# Designing a minibinder against an acyl dehydratase

The target was an acyl dehydratase from Alphaproteobacteria.

Target sequence: MLSFKDFPVGRRFEFPSRTVTAKEIIAFAREFDPQPMHVDEAAGTASILGGLAASGWHTSAMMMRMLCDSYINKTAAEGSPGVSAMQWKRPVLAGDTLSGHCTVTEARLSRSRPEIGIVRFVAQVINQHGETVALCDYANMIRTEAPEAAAHAHG

Starting binder sequence: GTRVANKEDLEKLLKKLSGFSDELKDALRKIYKQFVENGEYTEEFETKKADEGHSIEKRVVVIADKSSEGVTLYVYVQED

Modelled complex:
Amino acid sequence: MLSFKDFPVGRRFEFPSRTVTAKEIIAFAREFDPQPMHVDEAAGTASILGGLAASGWHTSAMMMRMLCDSYINKTAAEGSPGVSAMQWKRPVLAGDTLSGHCTVTEARLSRSRPEIGIVRFVAQVINQHGETVALCDYANMIRTEAPEAAAHAHG
Amino acid sequence: GTRVANKEDLEKLLKKLSGFSDELKDALRKIYKQFVENGEYTEEFETKKADEGHSIEKRVVVIADKSSEGVTLYVYVQED
């Protein structure tokens, strides 16, 4: 299991690729962002997005899954203090294949919680043409040590 | 990160990095010329340059965003 010491600035994690389907685009949008270009192919094609397009929030959710699959679920992570920037650079259309990576941009120990480090990242989600569809600056709280250090927290 | 899409953006960034080594600044100028001015971009080259830029001073990460209209750089500097 990865801990804070495993996240030096420049450490990089590759995302597994995935293909985005029209079915999943519509399902997400019907629940969370039912604008016409996200639920109807004809409306999407008529829009400036150029086709049935994922909601930007759906792209962000797919990115979150990529983070989980690439490093978070292998890491002693305690959630995130926030996202400082989310940029939806290009549309994600039905049929696109997404991949990408994230890179550590900063790593510091928490002053108020010495068992936690704050690690900042930039995530870059790309399509099958190598173009950026999302660029995200965010942070994770990551534990400094394995469970043996947690025994001292009882004292 | 700091967006660098043209020469003016680059000069502003380099001015803010006045305390950094000349080697880093020269590396950033070379990356800018290759990617933004010349449009030279390959997946292998982009990956290597991003890692190399960071490795030089271990405080700088460079991300390239390519499109049919050109390349924009996003530069991240660890402040300490």

All structures and changes in binding described here came from computation, and none was measured.

## A27M, D51E and D65E

In the binder's second strand, D65 formed a salt bridge with target R90 and both hydrogen-bonded to and packed against target T132. Of the two helical binder residues, D51 grazed target R12 and A27 made no lasting contact.

The mutant scored about level with the starting design, which was retained. E65 bridged to target K89 instead and packed against K89 and T132, while binder K66 gained a backbone hydrogen bond with T132. M27 and E51 made no lasting contact. Trading one salt bridge for another may have left little net change.

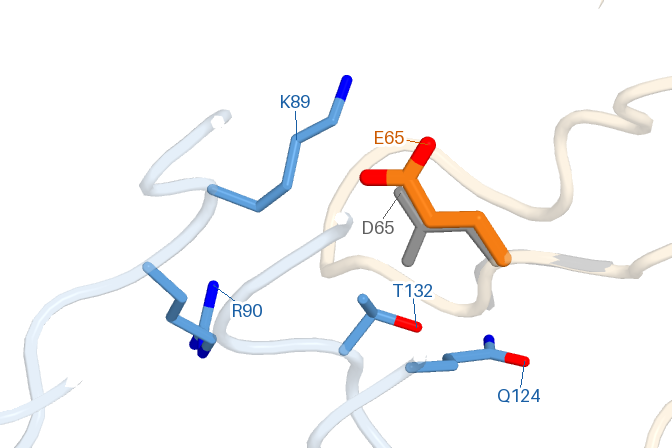
D65E with target K89, R90, Q124 and T132; close-ups show the old side chain in gray, the new one in orange and target residues in blue. The close-ups each come from a single predicted structure, whose polar contacts are dashed; a bond that most other predictions lack is treated as absent in the text.

## E46I, K66A and S67D

Binder K66 hydrogen-bonded to target R90 through its backbone, bonded to the backbone of target H129 and packed against G130. Binder E46 brushed target Q124, and binder S67 brushed target R90 and E131.

These substitutions were predicted to diminish binding sharply, and the binder could no longer be placed reliably. Losing the lysine's reach, or bringing an aspartate near E131, could be responsible.

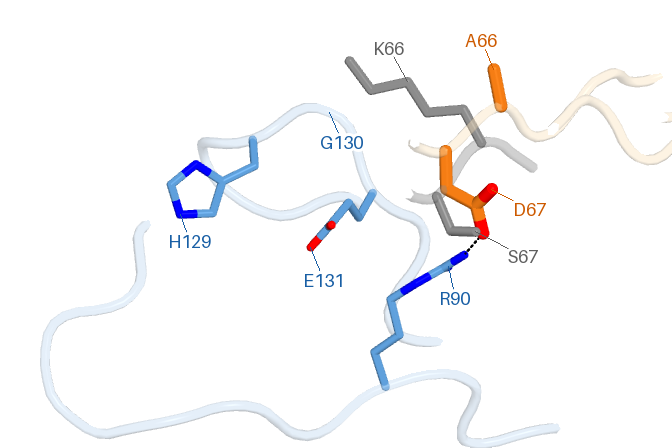
K66A and S67D with target R90, H129, G130 and E131.

## A64S, E79Y and D80S

Binder A64 and E79 used their backbones to hydrogen-bond to target Q124 and R108, respectively. The binder's last residue, D80, lay at the fringe of R108.

This mutant scored below the starting design, and its position on the target was uncertain. Backbone bonds need no particular side chain, so the cause may instead have been the removal of negative charge near R108.

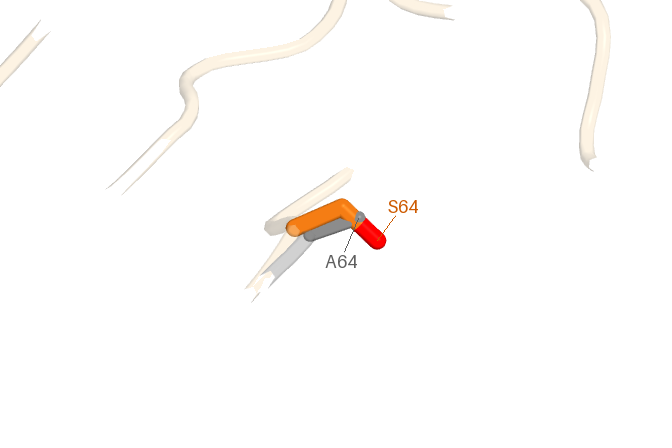
A64S, with no target residue close enough to be drawn.

## S68N and Y76S

Y76, in the binder's third strand, lay against target T105, V122 and D137 and hydrogen-bonded to D137. Binder loop residue S68 only skimmed target E131.

The pair was expected to hurt binding badly. No dependable complex emerged. Serine can neither cover the same surface as tyrosine nor reach as far, making Y76S the likelier cause, although it was not tested alone.

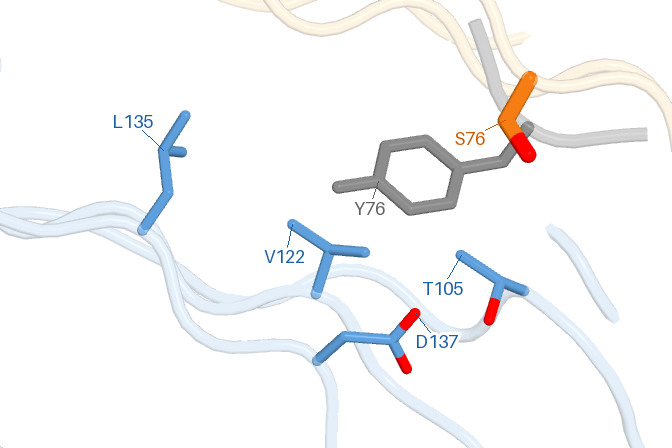
Y76S with target T105, V122, L135 and D137.

## G1E

The binder's first residue, G1, made a backbone hydrogen bond to target D137.

Glutamate here was predicted to diminish binding, and left the binding mode unresolved. An acidic side chain near D137 may have been repelled, or may simply have lacked room.

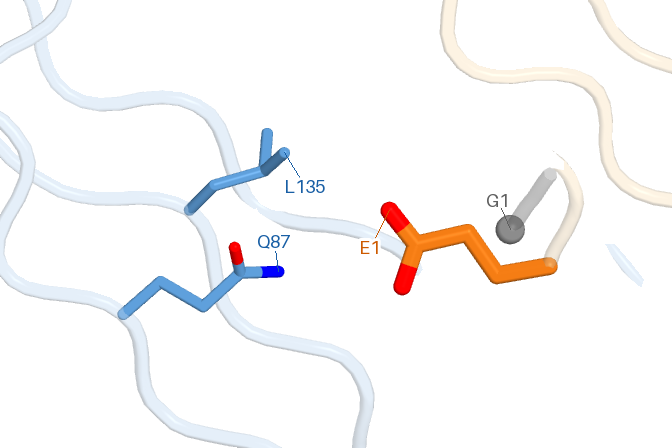
G1E with target Q87 and L135.

## D65R and S67A

Binder D65 still paired with target R90 and contacted T132, while binder S67 sat at the edge of target R90 and E131.

The mutant scored far below the starting design and had no trustworthy placement. Arginine would put positive charge beside target K89 and R90, a plausible source of repulsion, though S67A may have contributed.

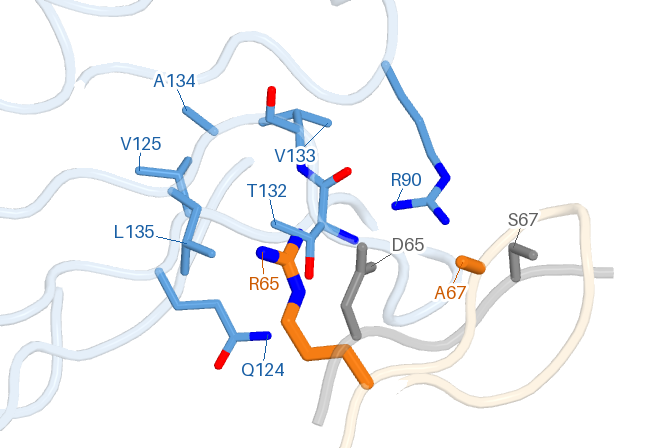
D65R and S67A, laid onto the earlier design's pose, with target R90, Q124, T132 and L135 among the residues drawn.

## E46F

E46, in the binder's third helix, made only glancing contact with target Q124.

Phenylalanine was predicted to boost binding greatly, and this mutant became the best design so far. F46 itself had no persistent target contact. Elsewhere, binder E43 gained a salt bridge with target R12, and binder D65 stopped packing against target T132. These contacts hardly explain so large a gain; the ring may have helped the helix settle within the binder.

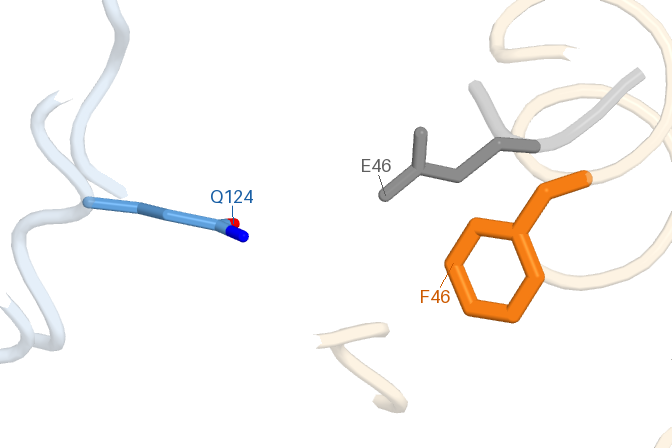
E46F with target Q124.

## Q78N

In the best design so far, Q78 near the binder's end packed against target E106 and R108 and hydrogen-bonded to the backbone of A107.

Shortening it was expected to hurt binding. N78 still touched E106 but bonded to the backbone of target T105 instead, and binder H54 lost its packing against target G10. Asparagine has the same amide as glutamine, so the difference probably lay in reach.

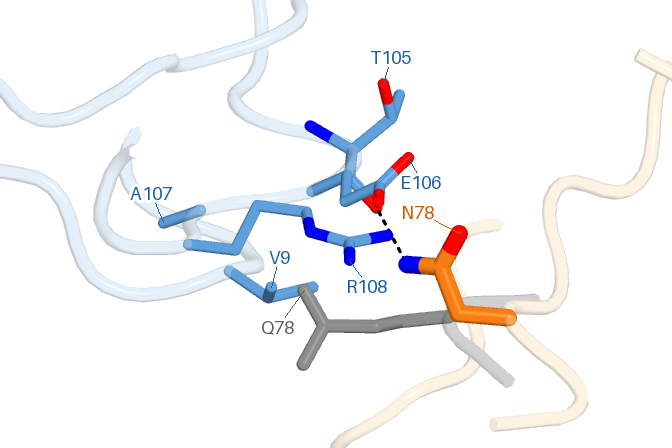
Q78N with target V9, T105, E106, A107 and R108.

## D65T, S67M and Y76I

Binder D65 now bridged to target K89 and hydrogen-bonded to T132. Binder Y76 covered target T105, V122 and D137, bonding to the last, and binder S67 remained peripheral.

This combination scored far below the best design so far, with no reliable docked structure. Threonine cannot form the salt bridge, and isoleucine lacks tyrosine's ring and hydroxyl, so either loss could have mattered.

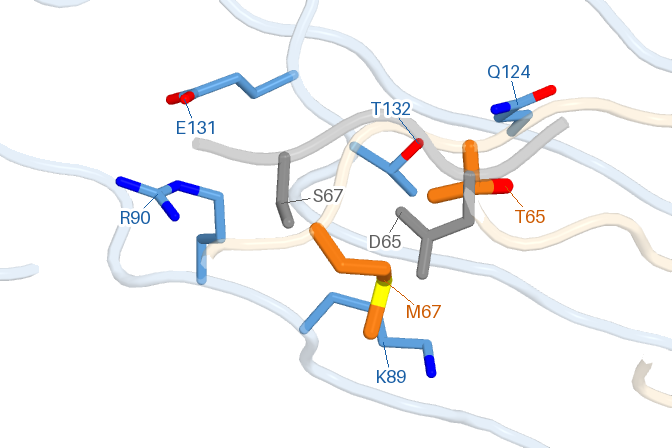
D65T and S67M, laid onto the earlier design's pose, with target K89, R90, Q124, E131 and T132.

## E43D and Q78E

Binder E43 held the salt bridge with target R12, and binder Q78 contacted target E106, A107 and R108.

Together the substitutions were predicted to diminish binding severely. D43 kept the bridge and added packing and a backbone hydrogen bond to R12, whereas E78 touched only E106. Binder H54 lost its hold on target V9 and G10, although binder R59 and V61 gained packing against target V9 and T105, respectively. Glutamate's side chain cannot donate a hydrogen bond as glutamine's does and may have repelled E106, but the shorter D43 could also have shifted the helix.

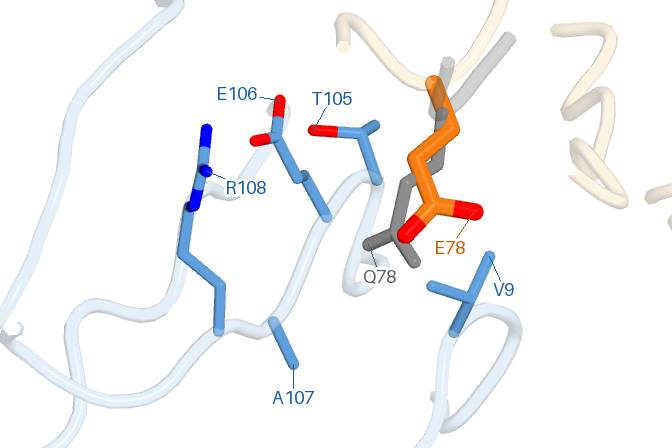
Q78E with target V9, T105, E106, A107 and R108.

## V61A

V61, in the binder's second strand, rested against target T103.

Alanine scored far below valine. It only grazed target V9, G10, T103 and V104. Binder E43 and I63 picked up contacts with target H101 and T103, respectively, but binder Y74 lost its hydrogen bond to target K89, and binder Y76 lost its bond and packing with target D137. The valine probably served as a support that kept distant contacts aligned.

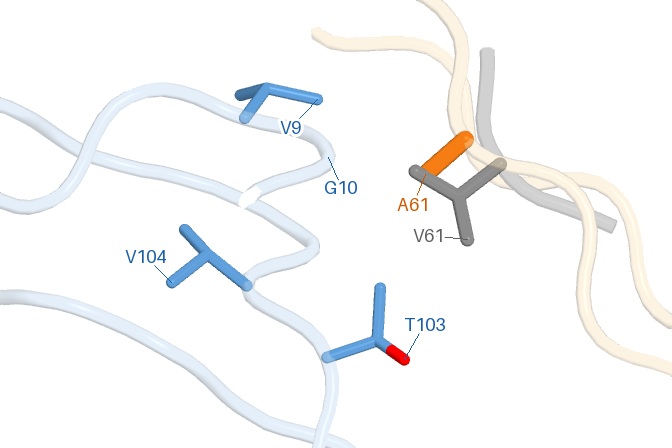
V61A with target V9, G10, T103 and V104.

## A27M and D65E

Binder A27, in the second helix, had no lasting target contact, while binder D65 interacted with target K89 and T132.

The pair was expected to help binding, and joined E46F in the best design so far. E65 kept the K89 bridge and packed against K89 and T132. Binder K66 gained packing against target G130 and a backbone hydrogen bond with T132. The longer acid may have seated the strand better, or M27, still without target contact, may have helped internally. Both substitutions had appeared in the neutral first mutant, which carried D51E and lacked F46, so their benefit seemed to depend on context.

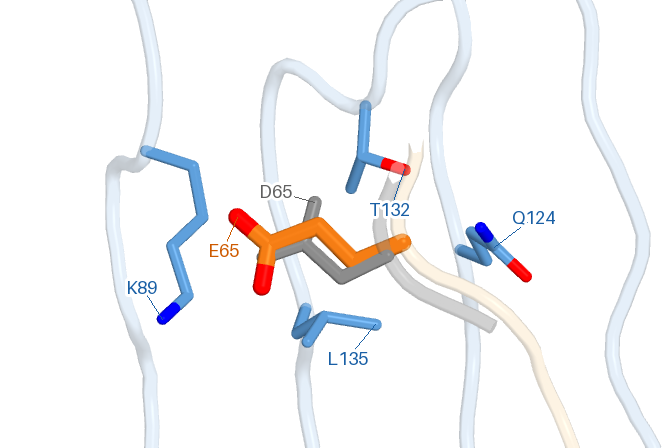
D65E with target K89, Q124, T132 and L135.

## K7E

K7, in the binder's first helix, had no regular contact with the target.

Reversing its charge was predicted to diminish binding steeply, and no credible bound arrangement remained. Interface contacts do not explain this. The lysine may have supported the binder's own fold or charge balance.

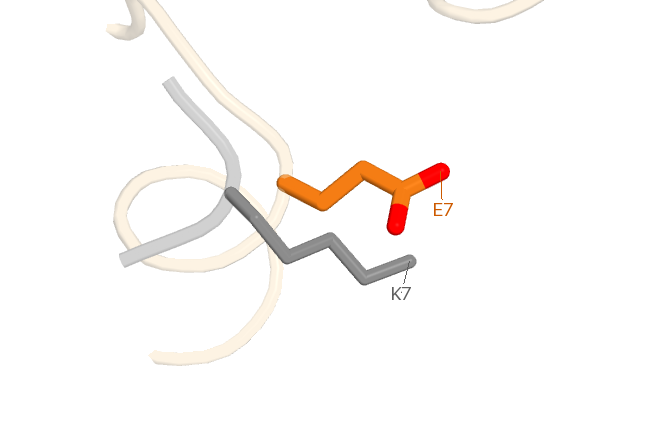
K7E, with no target residue close enough to be drawn.

## E40D, D51E and E57D

Binder loop residues E40 and E57 and helical D51 all lacked lasting target contacts.

The mutant scored about the same as the best design so far and was not adopted. The new side chains also stayed clear of the target, and with every charge preserved, probably little had changed.

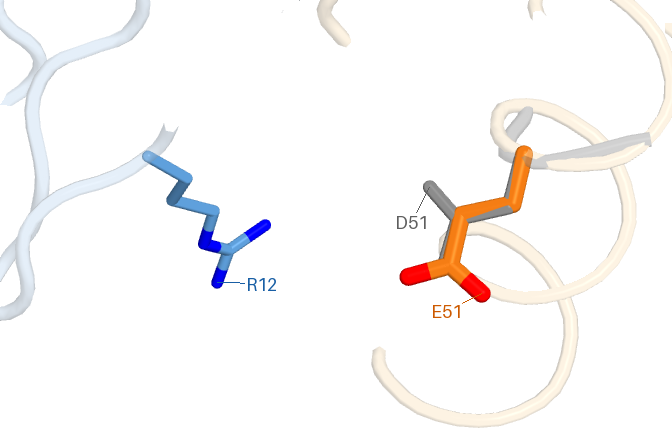
D51E with target R12.

## K30E, E40D and G53A

Binder K30 lay in the second helix, E40 in a loop and G53 in the third helix. None consistently touched the target.

This mutant scored above the best design so far and replaced it. The new residues made no lasting target contacts either, so the interface offered no explanation. Alanine favors helices more than glycine does and may have steadied the helix carrying binder H54, but no substitution was isolated.

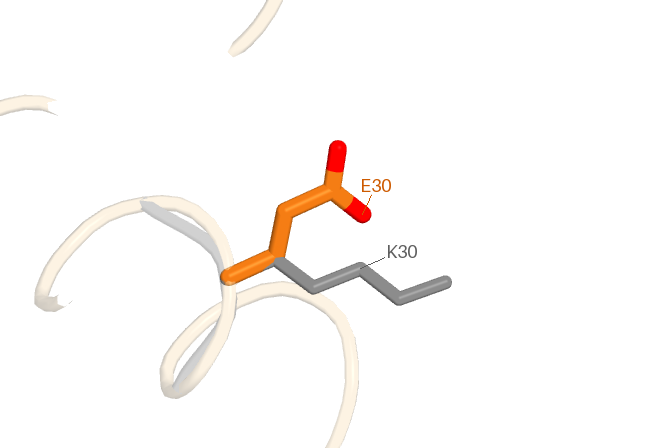
K30E, with no target residue close enough to be drawn.

## I63E, S68G and Q78I

Binder I63 packed against target V122. Binder Q78 touched target V9 and E106 and bonded to the backbone of A107, while binder S68 skimmed target R90 and E131.

These substitutions were expected to hurt binding greatly, and the complex could not be modelled with confidence. Pressing a charge against V122 and removing the amide at binder position 78 were both plausible causes.

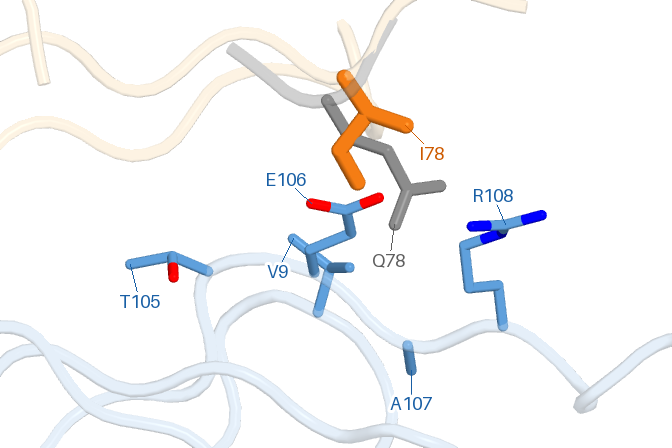
Q78I with target V9, T105, E106, A107 and R108.

## The final design

The best design overall carried A27M, K30E, E40D, E46F, G53A and D65E. It scored far above the starting design, and its interface was predicted with confidence.

Final binder sequence: GTRVANKEDLEKLLKKLSGFSDELKDMLREIYKQFVENGDYTEEFFTKKADEAHSIEKRVVVIAEKSSEGVTLYVYVQED

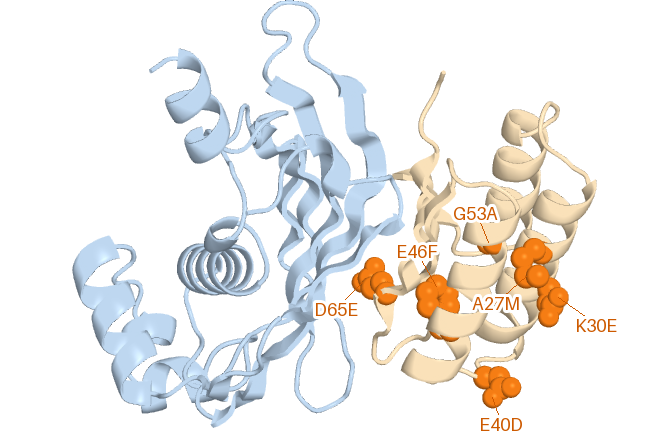
The whole final complex, with the target in pale blue, the binder in pale orange and side chains that differ from the start as orange spheres.

## What this target wants from a binder

The predictions favored nonpolar binder side chains on the target's strands, with V61 against T103 and I63 against V122. Binder tyrosines combined packing with hydrogen bonding: Y74 at target L135 and K89, and Y76 at target T105, V122 and D137. Around this center, binder position 65 suited an acid facing target K89, and position 78 suited glutamine, which reached the backbone of target A107. Binder H54 held target V9 and G10, and binder K66 bonded to target H129 and T132. The backbones of binder A64 and E79 bonded to target Q124 and R108.

Single substitutions argued against shrinking binder V61 or Q78 and against glutamate at binder positions 1 and 7. Combined substitutions suggested, less firmly, keeping binder I63, K66 and Y76 and avoiding positive charge at 65. The predictions also favored phenylalanine at binder position 46, which had no lasting target contact, so residues outside the interface deserve attention too.